# Minibinder mutations against endoribonuclease YbeY

The site on endoribonuclease YbeY from Candidatus Kinetoplastibacterium presents a binder with mixed chemistry. Aromatic and aliphatic side chains lie beside an exposed strand edge and a cluster of histidines, with acidic and basic groups around them. A binder has to cover nonpolar surface while compensating for the water it strips from the polar groups nearby.

Target sequence: MNSNQKNNKTSIKLNFQYEDKNIFITEKLLRTWVKKSINISFLHCPYICNKISLNIRIVDEREIRELNRTFRKKDNGTNVITFEYGIENGCLSGDIIICFSIVKIEAIQQKKTFQDHAAHITIHGVLHALGFDHLNSEDAVKMESMEIEILNKFNIKNPYL

Starting minibinder, 64 residues: MRRAVRFNGSYDPEDRVPDSLPIAEQIRRYERILAGAERLVGRYPFLRVAVRAIRRALRRLRAQ

Here is the predicted structure of the unmutated complex.
């Protein structure tokens, strides 16, 4: 309870940009997943910041392929790209770019519901924007455990089984 | 020191500029990323934030 009171001074600003003609996931639902991700991650790893500012951009396959080619040197689609900007002037910021048409195809292939897979990919992208990482086994376990805990709040099964 | 910009895909652990790299190599990688962001920012204005963040990271790296 006292850790939540310490977080009362940290403001959260979320911006949603829909750049896909199709609305796969509503802003209301996205906001719910993003806020839960921030709140749970803050309980375990408090940030030294007074503001969190995230931009969530929903794009079609053409845009995400161009971004992926330019920034990751891969000429293919991907489900999510995250720009982590870190903390500047007390503000932790990032951009999370999601292609839900690709997420939908992946969900079919993995025999998951689209909404469950979309939640996982969104949470994954948000945790990256907040500084979580899979670069070694210790960091991977920490990030995956956080994802599992957040997904459990939405009654979504552990995707790493 | 936190790096100003990282680019993360799905589950690929090789998607960032490692801080274990020599400073000169970190600078070269951020300069290439900056060039890409500057090329695309006219089409994708949200990249203005990325451009500013990369420039700040470069200033910090060059001051080391």
């Amino acid at each position: 309870m006292n850790s939540n009171q310490k977080n009362n001074k940290t403001s959260i600003k979320l911006n949603f940009q829909y750049e896909d003609k199709n609305i796969f996931i509503t802003e209301k639902l996205l906001r719910t997943w993003v806020k839960k991700s921030i709140n749970i991650s803050f309980l375990h790893c408090p940030y030294i910041c007074n503001k969190i500012s995230l931009n969530i951009r929903i794009v079609d396959e053409r845009e995400i392929r161009e971004l992926n080619r330019t920034f990751r040197k891969k000429d293919n689609g991907t489900n999510v790209i995250t720009f982590e900007y870190g903390i500047e002037n007390g503000c932790l910021s990032g951009d999370i770019i999601i292609c839900f048409s690709i997420v939908k195809i992946e969900a079919i292939q993995q025999k998951k519901t689209f909404q469950d897979h979309a939640a996982h990919i969104t949470i994954h992208g948000v945790l990256h924007a907040l500084g979580f990482d899979h670069l070694n086994s210790e960091d991977a376990v920490k990030m995956e455990s956080m994802e599992i805990e957040i997904l459990n709040k939405f009654n979504i099964k552990n995707p790493y089984l | 020191m936190r790096r100003a910009v990282r680019f993360n895909g799905s589950y690929d652990p090789e998607d960032r500029v490692p801080d274990s790299l020599p400073i000169a190599e970190q600078i070269r990688r951020y300069e290439r990323i900056l060039a890409g962001a500057e090329r695309l920012v006219g089409r994708y204005p949200f990249l203005r934030v990325a451009v500013r963040a990369i420039r700040r990271a470069l200033r910090r790296l060059r001051a080391q």

All structures and binding effects described here are model predictions, not experimental findings.

In the starting design, the binder's first strand pairs with the target backbone at T82 and E84. Binder helix 1 lies along target E66, T70 and F71, and helix 2 reaches across target L67, F83, Y85 and E88. Each mutant is made from the incumbent, meaning the best design so far, and is compared with it.

1. For A4S with I33M, the model expects binding to hold. In the binder's opening loop, A4 only grazes target E84, and serine finds no lasting partner. On helix 1, I33 rests against target F71, which methionine merely brushes. Binder Y11 also leaves target H124. These losses appear tolerable, but without a gain the starting design remains the incumbent.

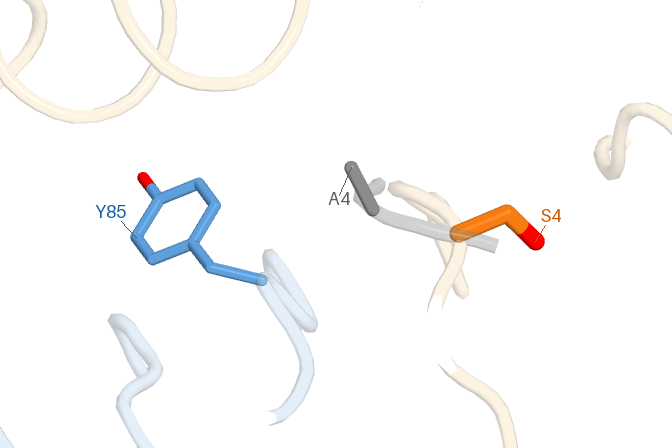
Binder mutation A4S near target Y85, with the old side chain in gray, the new one in orange and target residues in blue. In every panel, a dashed line is a polar contact in that particular model; only those that persist from model to model count as bonds in the text.

2. On a quick pass, A4G with L40D seems to hurt predicted binding badly. L40 on helix 1 lies against target E66 and T70, whereas aspartate keeps only T70, adding a hydrogen bond to it. Loop position 4 stays marginal. The binder shifts, and its D12 loses a salt bridge to target K74. An acid near target E66 may be unwelcome, though glycine could also loosen the loop.

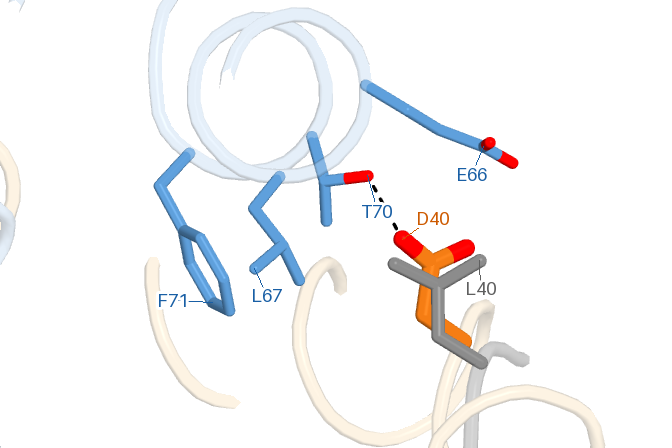
Binder mutation L40D with target E66, L67, T70 and F71.

3. A37S with R39A rates as a heavy loser for predicted binding. Both sit on helix 1, where serine still meets target F71 and alanine gives up the arginine's faint touch on target T70. The pose moves, rearranging the contacts of binder Y11 and R16 and separating binder D12 from target K74. A hydroxyl may suit the aromatic surface poorly, but neither mutation is tested alone.

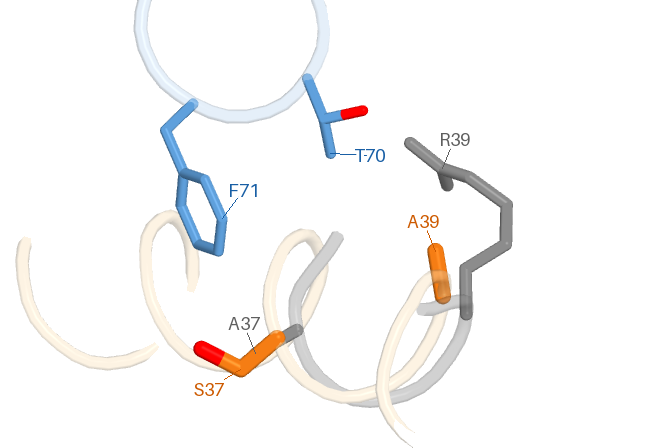
Binder mutations A37S and R39A with target T70 and F71.

4. Per the model, A37K with Y44M probably lowers affinity sharply. In the incumbent, A37 on helix 1 sits against target F71, while Y44, in the loop between the helices, lies on target E63 and E66 and hydrogen-bonds to the latter. The mutant cannot be placed reliably, so its contacts are unknown. Crowding by a long, charged lysine and loss of the tyrosine's ring and hydroxyl are both plausible causes.

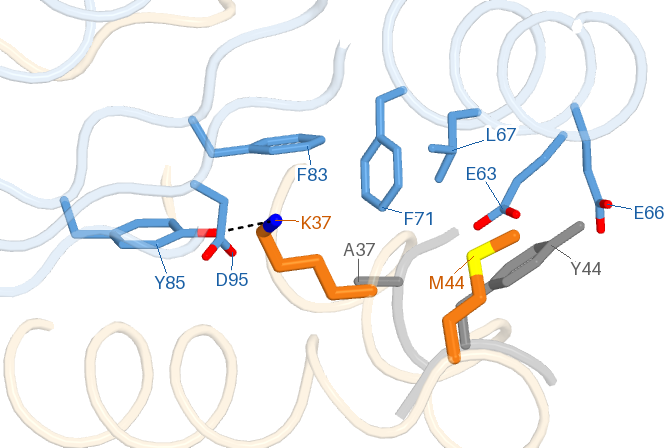
Binder mutations Y44M and A37K with target residues including E63, E66 and F71.

5. Incorporating R43E is predicted to reduce affinity. R43 on helix 1 forms a salt bridge with target E66, and glutamate puts a negative charge beside that same carboxylate. Binder Y11 also slips off target H124, but that happens without penalty in mutant 1. The likelier cause is the switch from attraction to repulsion.

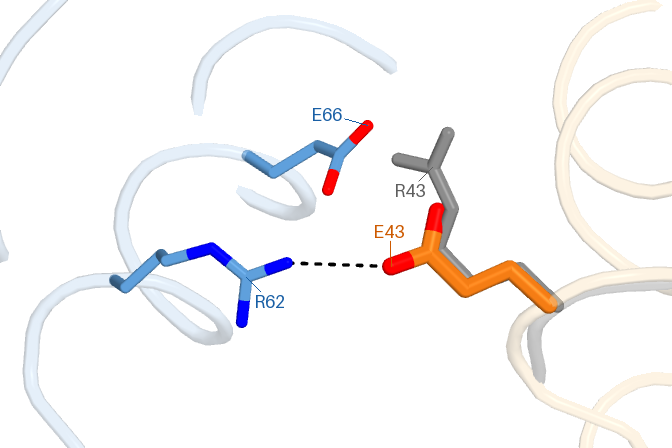
Binder mutation R43E with target R62 and E66.

6. Under Y44Q with R60S, the interface is expected to become weaker. Glutamine in the interhelical loop touches and hydrogen-bonds to target E63 but lacks the tyrosine's hold on target E66. On helix 2, serine cannot replace the salt bridge from R60 to target E88. Either loss could matter, and a new contact between binder L47 and target L67 does not appear to compensate.

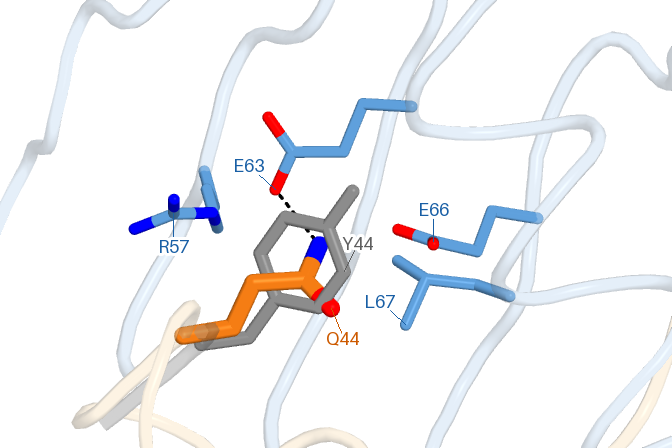
Binder mutation Y44Q with target R57, E63, E66 and L67.

7. For V5I with D15E, the model expects binding to stay level. Both are loop positions. Isoleucine only skims target Y85, where valine sits firmly, and glutamate stays against target R72 without the aspartate's salt bridge. Binder R16 loses its pairing with target D133, while binder F7 gains a backbone hydrogen bond to target R72 and binder L47 reaches target L67. These changes may cancel, and neither mutation is kept.

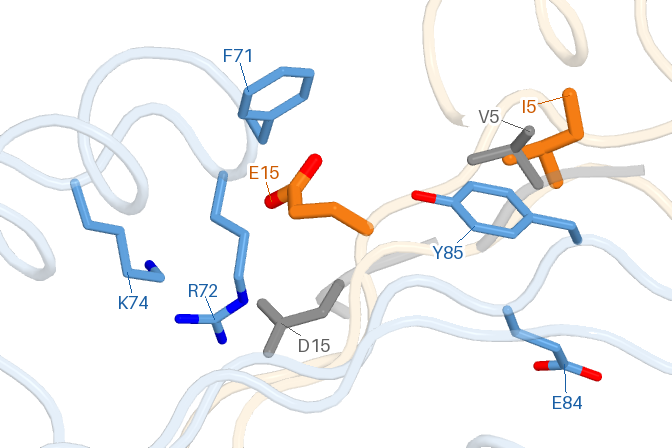
Binder mutations V5I and D15E with target residues including R72, E84 and Y85.

8. At a glance, Y44K with L47A seems to do severe harm to predicted binding. The pair removes the loop tyrosine that meets target E63 and E66 and the helix 2 leucine that covers target F71 and F83. No dependable pose emerges. Alanine is probably too small to cover those rings, although its effect cannot be separated from the lysine's.

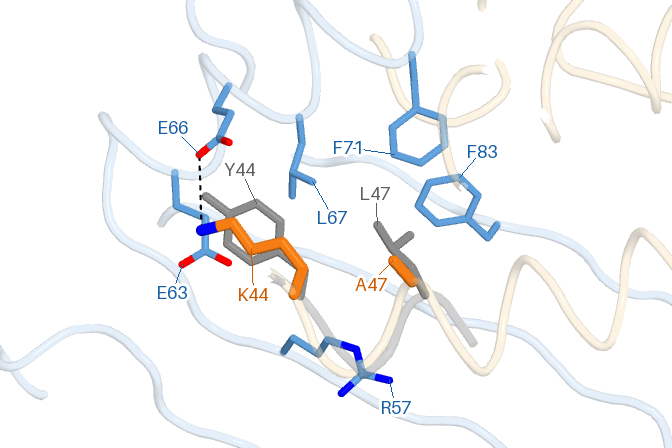
Binder mutations Y44K and L47A with target residues including E63, E66, F71 and F83.

9. A4K counts as a loser for modelled binding. The loop alanine lightly touches target E84, so lysine might seem placed for a salt bridge, yet it makes no stable target contact and the binder changes position. The contacts do not explain the decline.

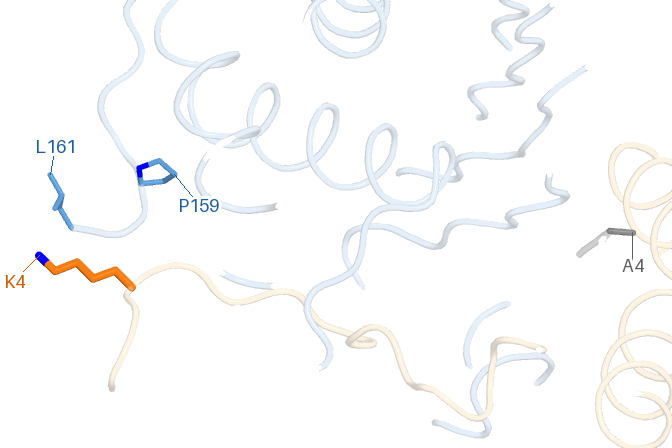
Binder mutation A4K with target P159 and L161, the old binder laid onto the new pose.

10. According to the model, F7S with Y44K probably lowers affinity a great deal. F7 on the first strand nestles against target F71 and F83, whereas serine, in a shifted pose, only brushes target N79 and I121. The loop lysine replaces the tyrosine's contacts with salt bridges to target E63 and E66 and packing against L67. Those charge pairs may be unable to repay the lost nonpolar contact, though either mutation could contribute.

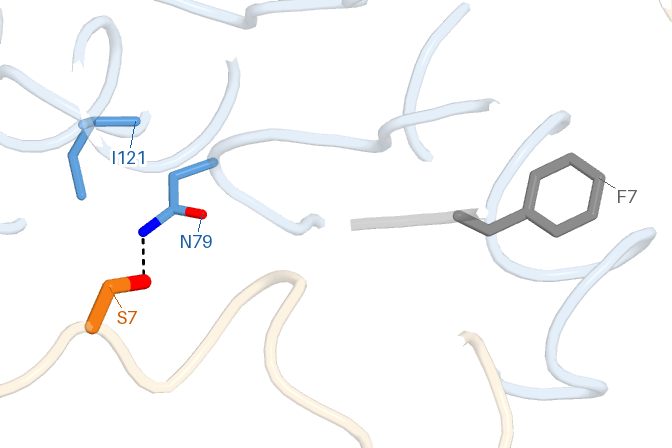
Binder mutation F7S with target N79 and I121, the old binder laid onto the new pose.

11. Incorporating I33Y is not expected to alter affinity. The helix 1 isoleucine leans on target F71, and tyrosine makes only glancing contact despite its ring. Together with the methionine in mutant 1, this suggests that close packing here contributes little. The incumbent stays.

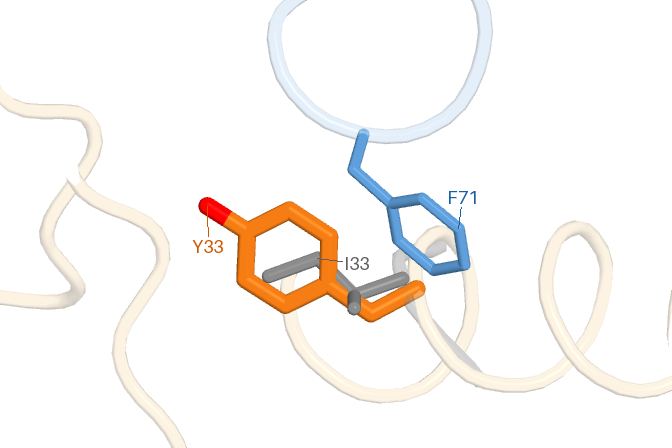
Binder mutation I33Y with target F71.

12. Under Y11R, the modelled interface becomes weaker. The loop tyrosine hydrogen-bonds to target H120 and lies against H124, while arginine just reaches target H134 and L135. The pose shifts and binder R16 parts from target D133. Since the H124 and D133 contacts also disappear in neutral mutants, the cost may lie in the lost hydrogen bond or in bringing a positive charge near the histidines.

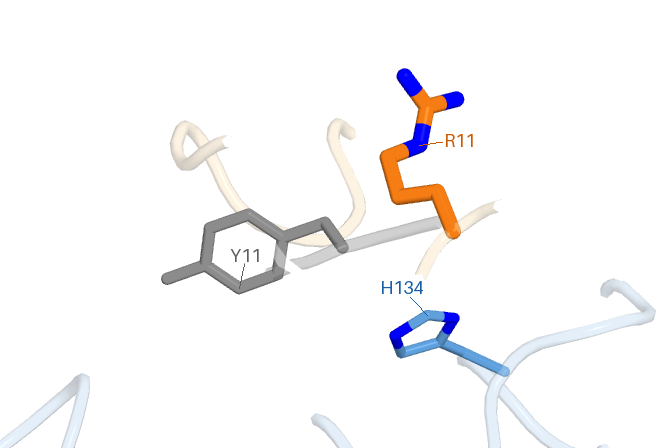
Binder mutation Y11R with target H134, the old binder laid onto the new pose.

13. For R6H, the model expects binding to hold steady. R6 on the first strand forms salt bridges with target E84 and D133, pairs backbone to backbone with E84 and hydrogen-bonds to the backbone of target G131. Histidine retains only the packing against E84. These polar bonds may yield little net benefit because water competes for them. The mutation is not carried forward.

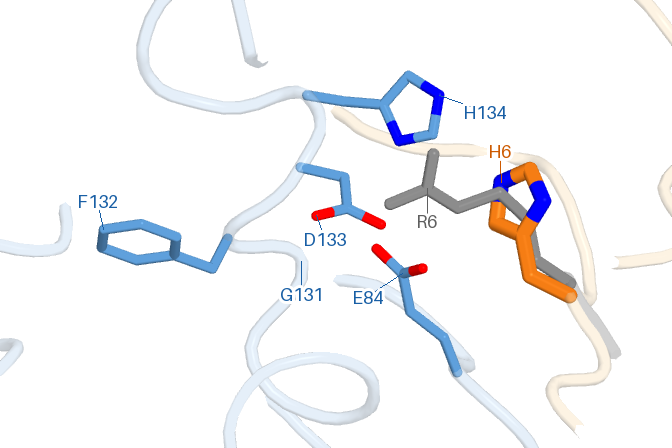
Binder mutation R6H with target E84, G131, F132, D133 and H134.

14. On a quick pass, F7M seems binding-neutral in the model. Methionine on the first strand covers target F71 and F83, as phenylalanine does. A flexible, nonpolar side chain of similar bulk apparently suffices, unlike the small polar serine of mutant 10, which leaves both rings. The starting design is still the incumbent.

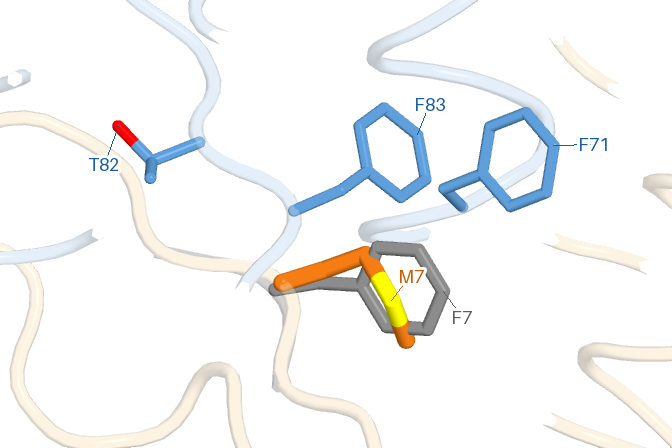
Binder mutation F7M with target F71, T82 and F83.

15. L47I rates as a winner for predicted binding. On helix 2, leucine contacts target F71 and F83, while isoleucine contacts target L67 and F71. As the pose adjusts, binder M1 meets target I87, and binder F7 gains packing and a backbone hydrogen bond with target R72. Binder D15 and R16 lose their salt bridges to target R72 and D133. Branching closer to the backbone may seat the helix better on this nonpolar patch. This mutant becomes the incumbent.

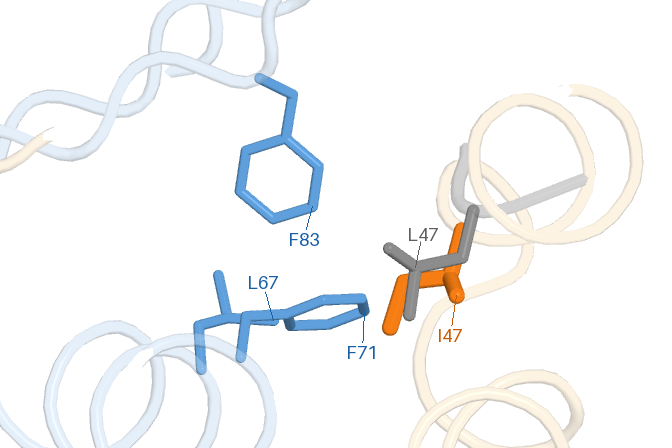
Binder mutation L47I with target L67, F71 and F83.

16. Per the model, A4L with P13R probably boosts affinity. Both lie in loops. Leucine loses the alanine's slight touch on target E84, and arginine exchanges the proline's packing against target H134 for a faint contact with L135. Binder D12 gains a backbone hydrogen bond to target H134, while binder F7 releases target R72. Removing proline may let the loop settle differently, but the new side chains' contacts do not explain the gain, and neither earns credit alone. Both join L47I in the incumbent.

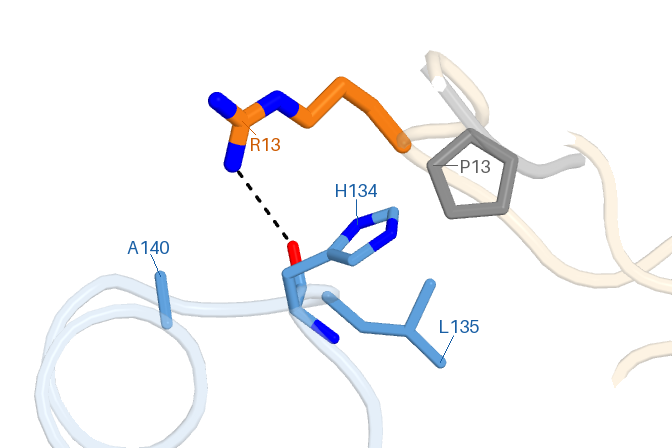
Binder mutation P13R with target H134, L135 and A140, the old binder laid onto the new pose.

17. Incorporating D12S is expected to reduce affinity. In the incumbent, this loop aspartate forms salt bridges with target R72 and K74 as well as the backbone hydrogen bond to H134. Serine only grazes target R72 and H134. A neutral hydroxyl is probably a poor substitute for a carboxylate beside these basic residues, and D12 stays.

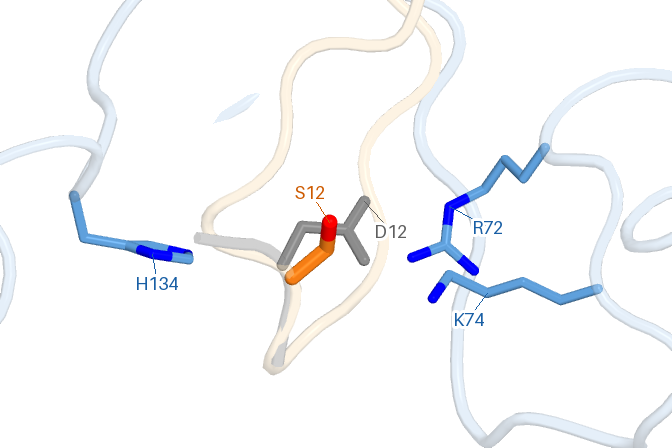
Binder mutation D12S with target R72, K74 and H134.

18. Under G9K with Y11F, the interface is predicted to become much weaker. Both loop residues make only light contacts in the incumbent, with G9 close to target V80 and the histidines. Lysine settles against target T78 and phenylalanine against target H124. Binder D15 regains its salt bridge to target R72, but binder S10 and D12 lose their hydrogen bonds to target N79 and H134. The loop may need glycine's small size or flexibility, although the missing tyrosine hydroxyl could also count.

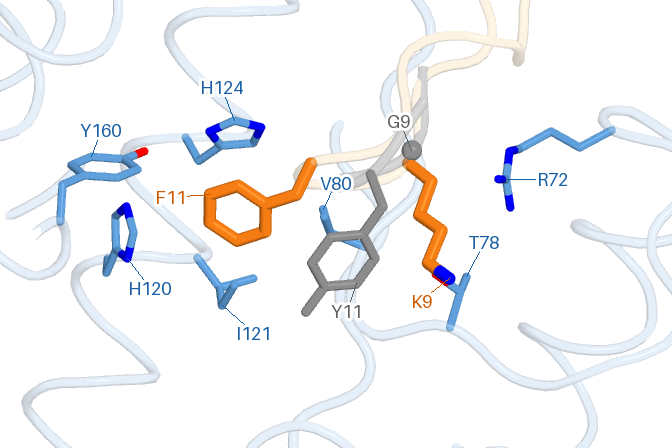
Binder mutations G9K and Y11F with target residues including R72, T78, V80 and H124.

The best design overall is mutant 16, which carries A4L, P13R and L47I. It is predicted to bind better than the starting design, and its interface is modelled with confidence.

Final sequence: MRRLVRFNGSYDREDRVPDSLPIAEQIRRYERILAGAERLVGRYPFIRVAVRAIRRALRRLRAQ

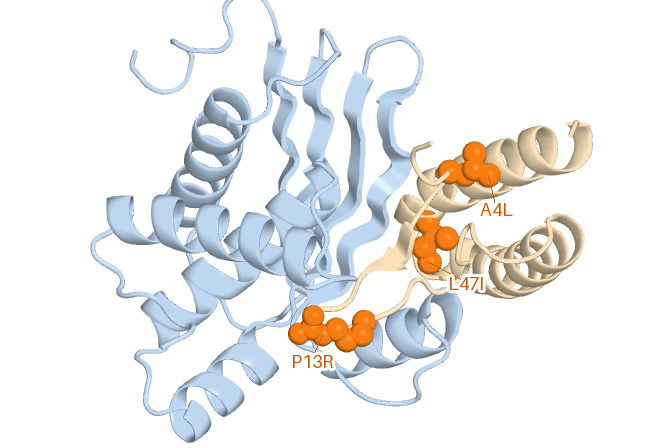
The whole final complex, with the target in pale blue, the binder in pale orange and the side chains changed by A4L, P13R and L47I as orange spheres.

## What the predictions favor against YbeY

The predictions favor nonpolar cover over target L67, F71, F83 and Y85. Binder position 7 accepts phenylalanine or methionine, and position 47 does better with isoleucine than leucine. Binder F46, V49, A50 and A53 extend this surface but are untested. Binder A37, L40 and Y44 are best retained, with the caveat that their unfavorable replacements all come paired with other mutations.

Around that patch, the model favors an acid at binder position 12 facing target R72 and K74, and arginine at binder position 43 facing target E66. The preferred loops keep G9 and Y11 and take L4 and R13 together. Binder positions 6 and 33 tolerate the replacements tried, despite losing contacts.

The predictions argue against an acid facing target E66, lysine at binder position 4 and arginine at position 11. More tentatively, they also disfavor small side chains at binder positions 7 and 47, polar or charged ones at 37, and bulk at 9.